The binder covered a surface of proteasome assembly chaperone 3 from Brachionus that was made up of strands, neighbouring loops and helical segments near the N terminus. All structures and binding effects described here came from computation, and none was measured.

Target sequence: MTDVELSDIELRLKKYSIENQNLLKFKKLVKIDSTNVDLICIDYSDKLFLSISTNDRFGSVLFAKSEKVSGLAERIFTIKQLFGQSEITLEVFSRSLAEKLYKLFSIEKPILLSIGIKKDQLENLNLFKAIEKNILELFRD

Starting binder, a 78-residue helical minibinder: SLEEAFEEKIEEILEDEDLSKEEKKRKVRKVIFLLENFELPEAFDESKGNEEKFKEKVKKILKERKEEREKAFEEIDQ

Predicted structure:
Amino acid sequence: MTDVELSDIELRLKKYSIENQNLLKFKKLVKIDSTNVDLICIDYSDKLFLSISTNDRFGSVLFAKSEKVSGLAERIFTIKQLFGQSEITLEVFSRSLAEKLYKLFSIEKPILLSIGIKKDQLENLNLFKAIEKNILELFRD
Amino acid sequence: SLEEAFEEKIEEILEDEDLSKEEKKRKVRKVIFLLENFELPEAFDESKGNEEKFKEKVKKILKERKEEREKAFEEIDQ
């Protein structure tokens, strides 16, 4: 018998999501080099929630909004930190991800991001690029 | 309720004699983290755009889940 304890909770979460008119879009553990990264997305009618964690904790919470501005061909993306210590790497990552989700998948609603990445990994640009790639691949599915 | 489901799962982990202390702690941490991921976007909706109210709700979530984790870890270590 396999160890499926989290699978049982995932089934109950799916039922909860249906009853509350949201959708658990994905929950996946990916391994990037030697780092395990939990990726969770819950799709609400008025926002997208995205959780990225390497330590089973959330740390920073950011809010990404886009607006169409009259006279501009591209949307303007605003990143606001709602909780946790301000880190330029997280703001840059959040903007890049929000822009690509818009460009590739037409996601126009705001994105609430929970990012729990250890401080010693905030300078690891290859980790952030790989996380972004994995998230985009999960949206294509 | 969602919280009741997660509390039942934590209790199941604590009572599982096939798990080592370290395995129990790891699983409890993951279950609590998953619960937090559902509580955070709900706290955002409940705050209705009030940033200070949102921060207060997040601090409360973190405090309550930290206390729950510490209680479970103490029980595991006994």

At each step a script made one or two replacements in the incumbent, the best design so far.

As for K9L/V58I, the first step, the binder was predicted to bind about as well as before. In helix 1, position 9 moved from target I9 to target R12. In helix 3, the larger isoleucine kept target F83 and also reached target F58, with no evident benefit. The starting design remained the incumbent.

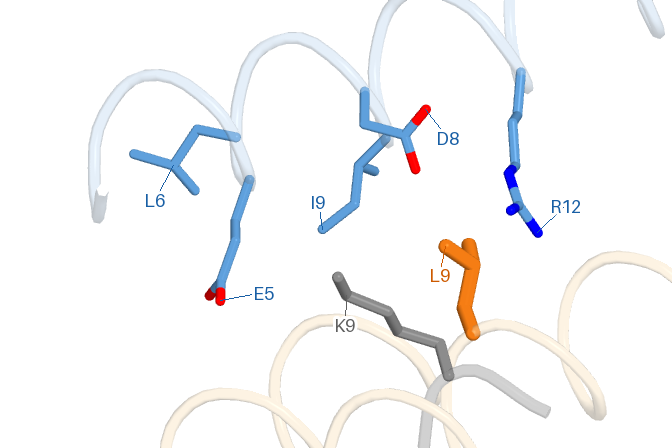
K9L near target I9 and R12, with the old side chain gray, the new one orange and target residues blue. Dashes in these pictures mark polar contacts in a single prediction; the text follows the consensus of the predictions, so the two can differ.

As a result of K9L alone, predicted affinity held. Leucine again lay against target R12 instead of I9, and binder E8 lost its salt bridge to that arginine. The lysine seemed dispensable, but the incumbent stayed.

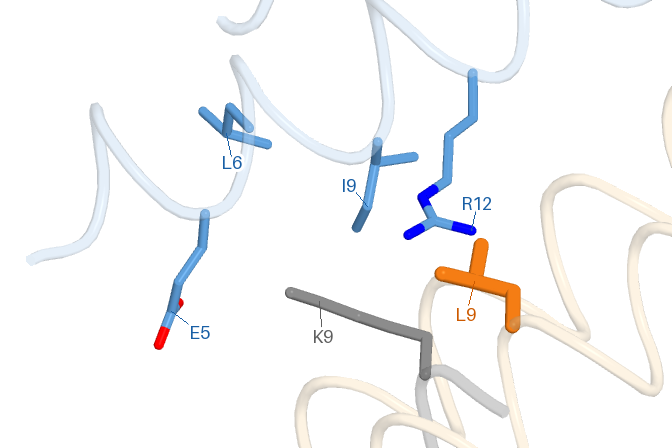
K9L beside target E5, L6, I9 and R12.

It seemed that V58E left predicted affinity lower. Glutamate rested against target F83 as valine had, but probably paid for bringing a charge into aromatic surroundings. That reading fitted the earlier tolerance of isoleucine. The replacement was dropped.

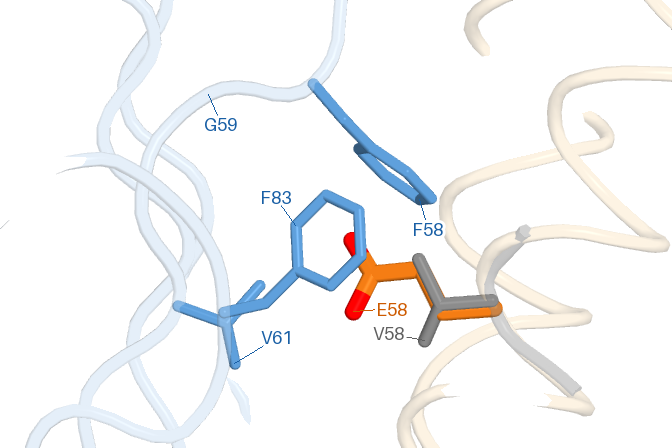
V58E among target F58, V61 and F83.

The modelled complex bearing K27E/K55N was likely no different in strength from the incumbent's. In helix 2, position 27 lost its salt bridge to target E5, and binder K30 lost those to target D38 and D56. In helix 3, where K55 had only grazed the target, asparagine hydrogen-bonded to the backbone of target L82 and lay against F83. Gains and losses may have cancelled, and neither replacement was kept.

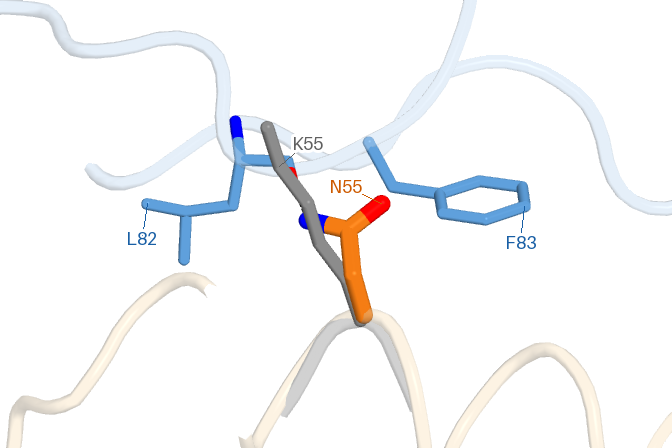
K55N next to target L82 and F83.

As for R29F/L40K, the binder was predicted to bind far worse and could not be placed reliably on the target. Both positions lay in helix 2: R29 had rested on target D56, near the like charge of R57, and L40 had nestled among target F49, F58, V61 and L112. A lysine in that hydrophobic patch was the likelier cause, though the pair did not isolate it. Both were discarded.

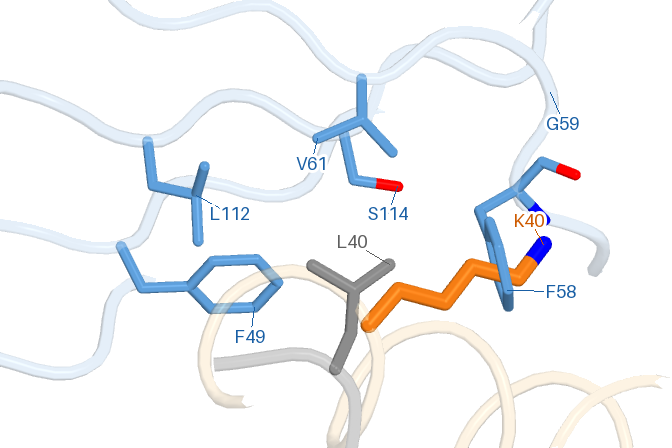
L40K, laid onto the earlier design's pose, among target F49, F58, V61 and L112.

As a result of F54N, predicted affinity fell steeply, and the binding mode became uncertain. From helix 3, the phenylalanine had covered target V61 and L82. A small polar amide presumably could not replace that broad nonpolar surface, and it might also have weakened the binder's own fold. F54 was retained.

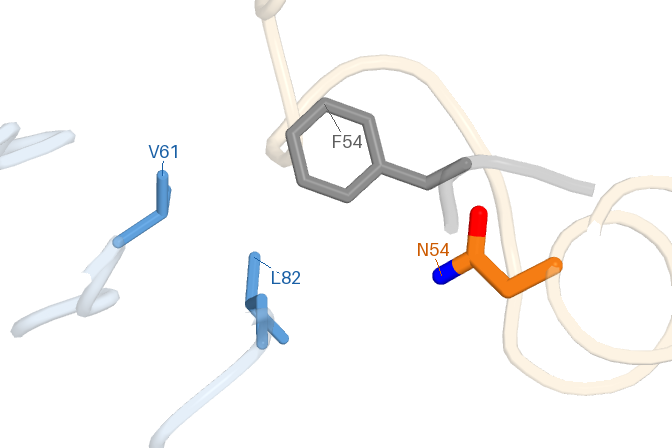
F54N, laid onto the earlier design's pose, beside target V61 and L82.

It seemed that L40S/R69N left predicted affinity far lower, again with no dependable model of the complex. R69, in helix 3, had made no lasting contact with the target, so suspicion fell on serine, which was too small and polar to fill the leucine's place. Like the earlier lysine, it suggested a need for hydrophobic bulk at position 40, although neither was tested alone. The pair was rejected.

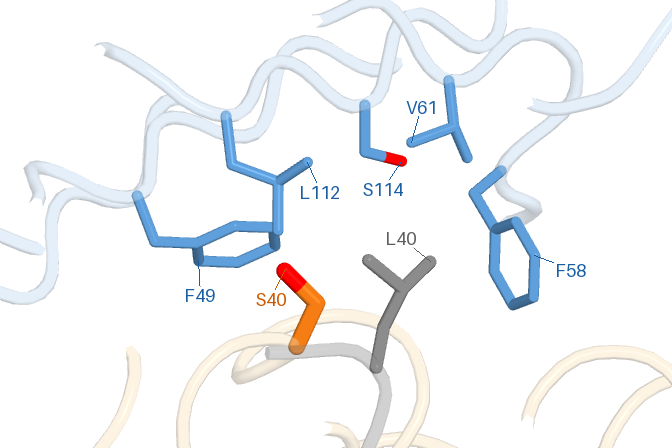
L40S, laid onto the earlier design's pose, facing target F49, F58, V61 and L112.

The modelled complex bearing N37Q was likely about as tight as the incumbent's. This helix 2 asparagine had touched target I40 and F49 and hydrogen-bonded to S51. The longer amide kept the bond and the I40 contact but left F49, apparently an even exchange, and it was not adopted.

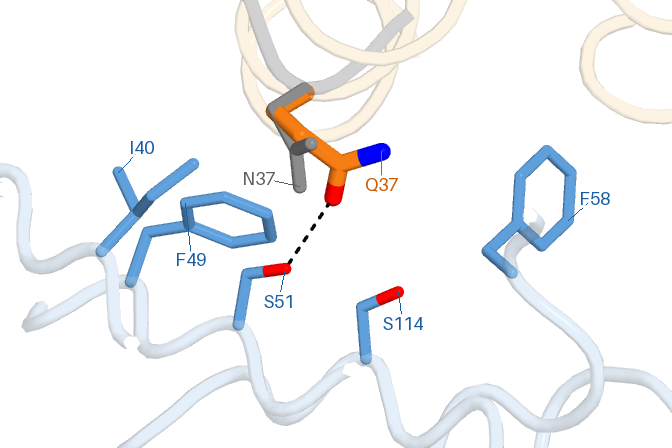
N37Q near target I40, F49 and S51.

As for V31N/D45Y, both in helix 2, the binder ended up with weaker predicted binding. Position 31 only brushed the target, at L6 before and I9 after. D45 had formed a salt bridge with target K47, despite the nearby negative charge of D46, whereas tyrosine merely skimmed both. Either the lost bridge or asparagine's poor fit to a helix could have contributed. The incumbent stood.

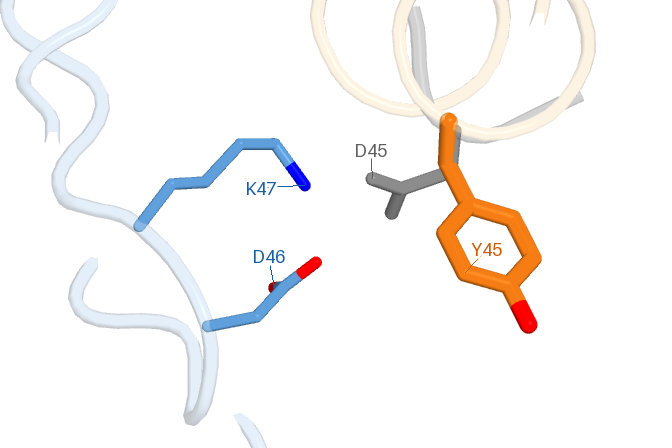
D45Y beside target D46 and K47.

As a result of P41L/L62G, predicted affinity was essentially unchanged. In helix 2, leucine took over the proline's contacts with target Y44 and F49. In helix 3, glycine gave up most of L62's contact with target F58 and F83. New interactions elsewhere, including a salt bridge from binder R29 to target D56, may have compensated. Neither replacement was carried forward.

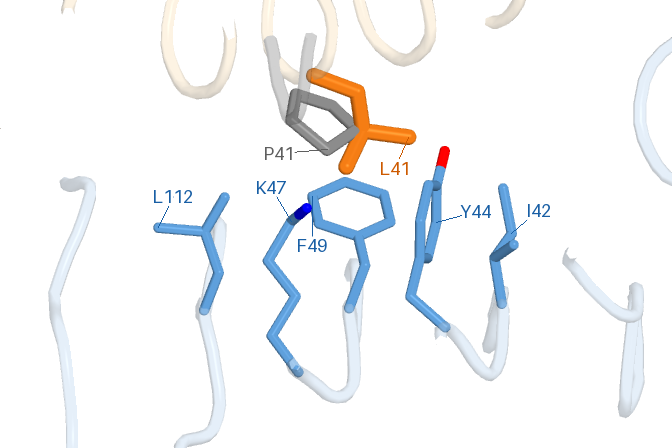
P41L near target Y44, K47 and F49.

It seemed that F33R/D45Q left predicted affinity where it was. F33, in helix 2, had lain across target S53, D56, R57 and F58. Arginine stayed against D56 and F58 and hydrogen-bonded to target S114 and the R57 backbone, perhaps making up for the ring. Glutamine lost the salt bridge to target K47, which cast doubt on that bridge as the sole explanation for V31N/D45Y. The incumbent was unchanged.

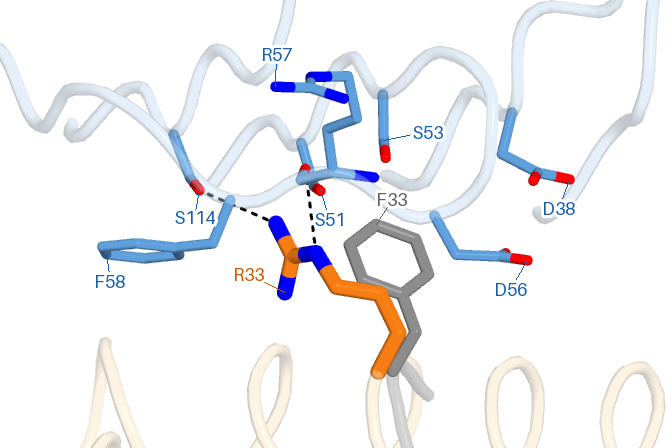
F33R among target D56, R57, F58 and S114.

The modelled complex bearing L2I was likely as tight as the incumbent's. At the start of helix 1, isoleucine preserved the contact with target Y16 and added target L13. Either hydrophobic shape appeared to serve, and leucine stayed.

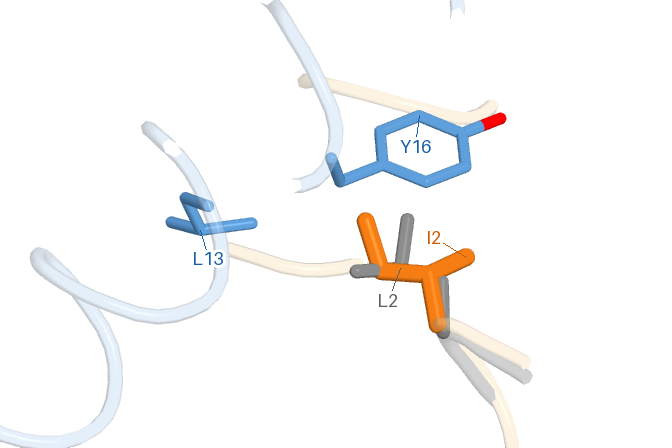
L2I next to target L13 and Y16.

As for E8W/N37M, the binder was expected to bind about as well as before. In helix 1, tryptophan gave up E8's salt bridge to target R12 and found no steady partner. Methionine lost the hydrogen bond to target S51 but lay against I40, F49, S51 and F58, suggesting that nonpolar contact could stand in for that bond. The pair was set aside.

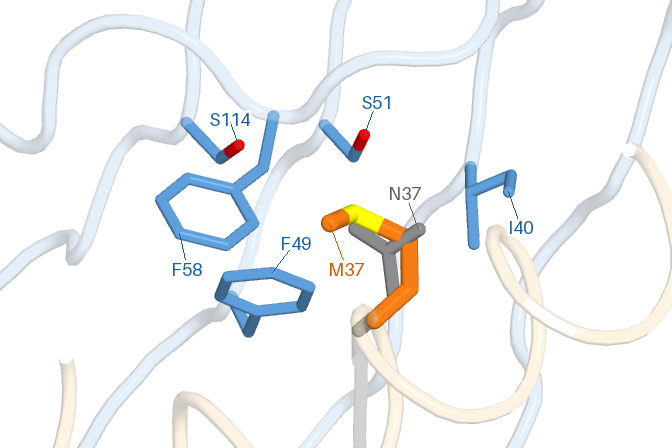
N37M among target I40, F49, S51 and F58.

As a result of P41M/F44L, both in helix 2, predicted affinity dropped sharply. Methionine extended past target Y44 and F49 to K47 and L112. Leucine kept target K47 and L112 but lost the ring's reach to F63 and L82. Crowding at 41 and underfilling at 44 were both plausible, and neither replacement survived.

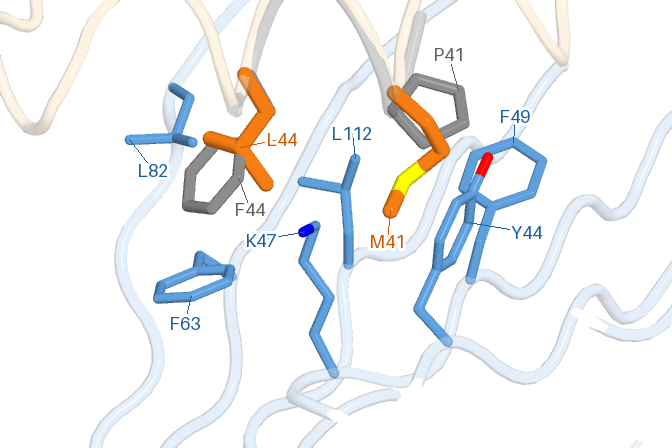
P41M/F44L with target Y44, K47, F49, F63, L82 and L112.

It seemed that P41F left predicted affinity far lower. The ring kept target Y44 and F49 and added K47, while binder F38 lost target Y16 and binder N37 lost target I40. Since leucine had been tolerated, the site probably lacked room for a side chain that reached farther. Proline stayed.

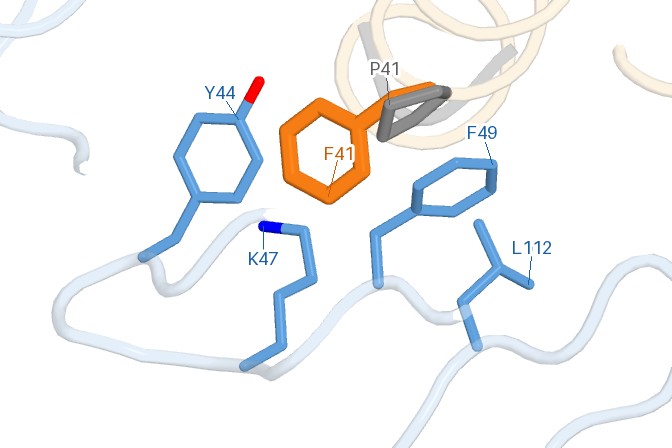
P41F against target Y44, K47 and F49.

The modelled complex bearing F38E/P41V was likely tighter than the incumbent's. Compact valine kept target Y44 and F49, consistent with limited room there. In helix 2, F38 had touched target L13, Y16 and I42, whereas glutamate kept only L13. Elsewhere, binder S1 gained a backbone hydrogen bond to target Y16, and binder R69 met target R57. The contacts did not clearly explain the gain or assign it to either replacement. This variant became the incumbent.

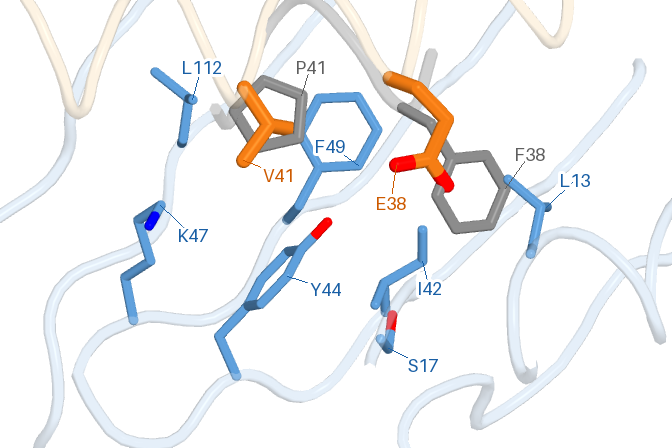
F38E/P41V with target L13, S17, I42, Y44 and F49.

As for N37L, made on the new incumbent, the binder ended up with stronger predicted binding. Leucine gave up the hydrogen bond to target S51 but stayed against S51 and F49 and reached target I18, while binder E36 gained a salt bridge to target R57. Leucine may have fitted this largely nonpolar spot more snugly than the amides or flexible methionine, though those were assessed before F38E/P41V. It was kept.

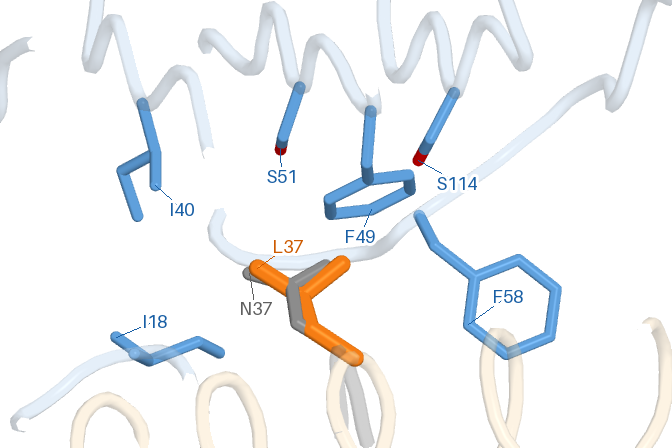
N37L among target I18, I40, F49 and S51.

The best design overall carried N37L/F38E/P41V and was predicted to bind better than the start, with a confidently modelled interface. In that model, binder E38 lay along target Y16, S17 and I18 and hydrogen-bonded to the backbone of the latter two.

Final sequence: SLEEAFEEKIEEILEDEDLSKEEKKRKVRKVIFLLELEELVEAFDESKGNEEKFKEKVKKILKERKEEREKAFEEIDQ

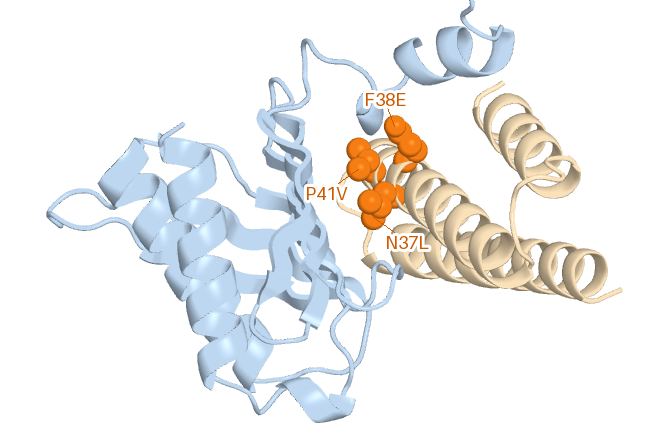
The whole final complex, with the target pale blue, the binder pale orange and side chains that differ from the start as orange spheres.

Overall, the predictions favored a binder that covered the hydrophobic patch formed by target F49, F58, V61, F63, L82, F83 and L112. On the binder, that meant phenylalanine at 54, a nonpolar residue such as valine or isoleucine at 58 and, on the evidence of paired replacements, leucine at 40 and phenylalanine at 44. The best predictions combined these with leucine at 37, glutamate at 38 and compact valine at 41. The binder's salt bridges to target E5, R12 and K47 appeared negotiable, as did the exact side chains at binder positions 2, 9 and 33. The changes to avoid were polar or charged residues at 40, 54 or 58, a bulky ring at 41 and, less certainly, a long side chain at 41 or a smaller one at 44.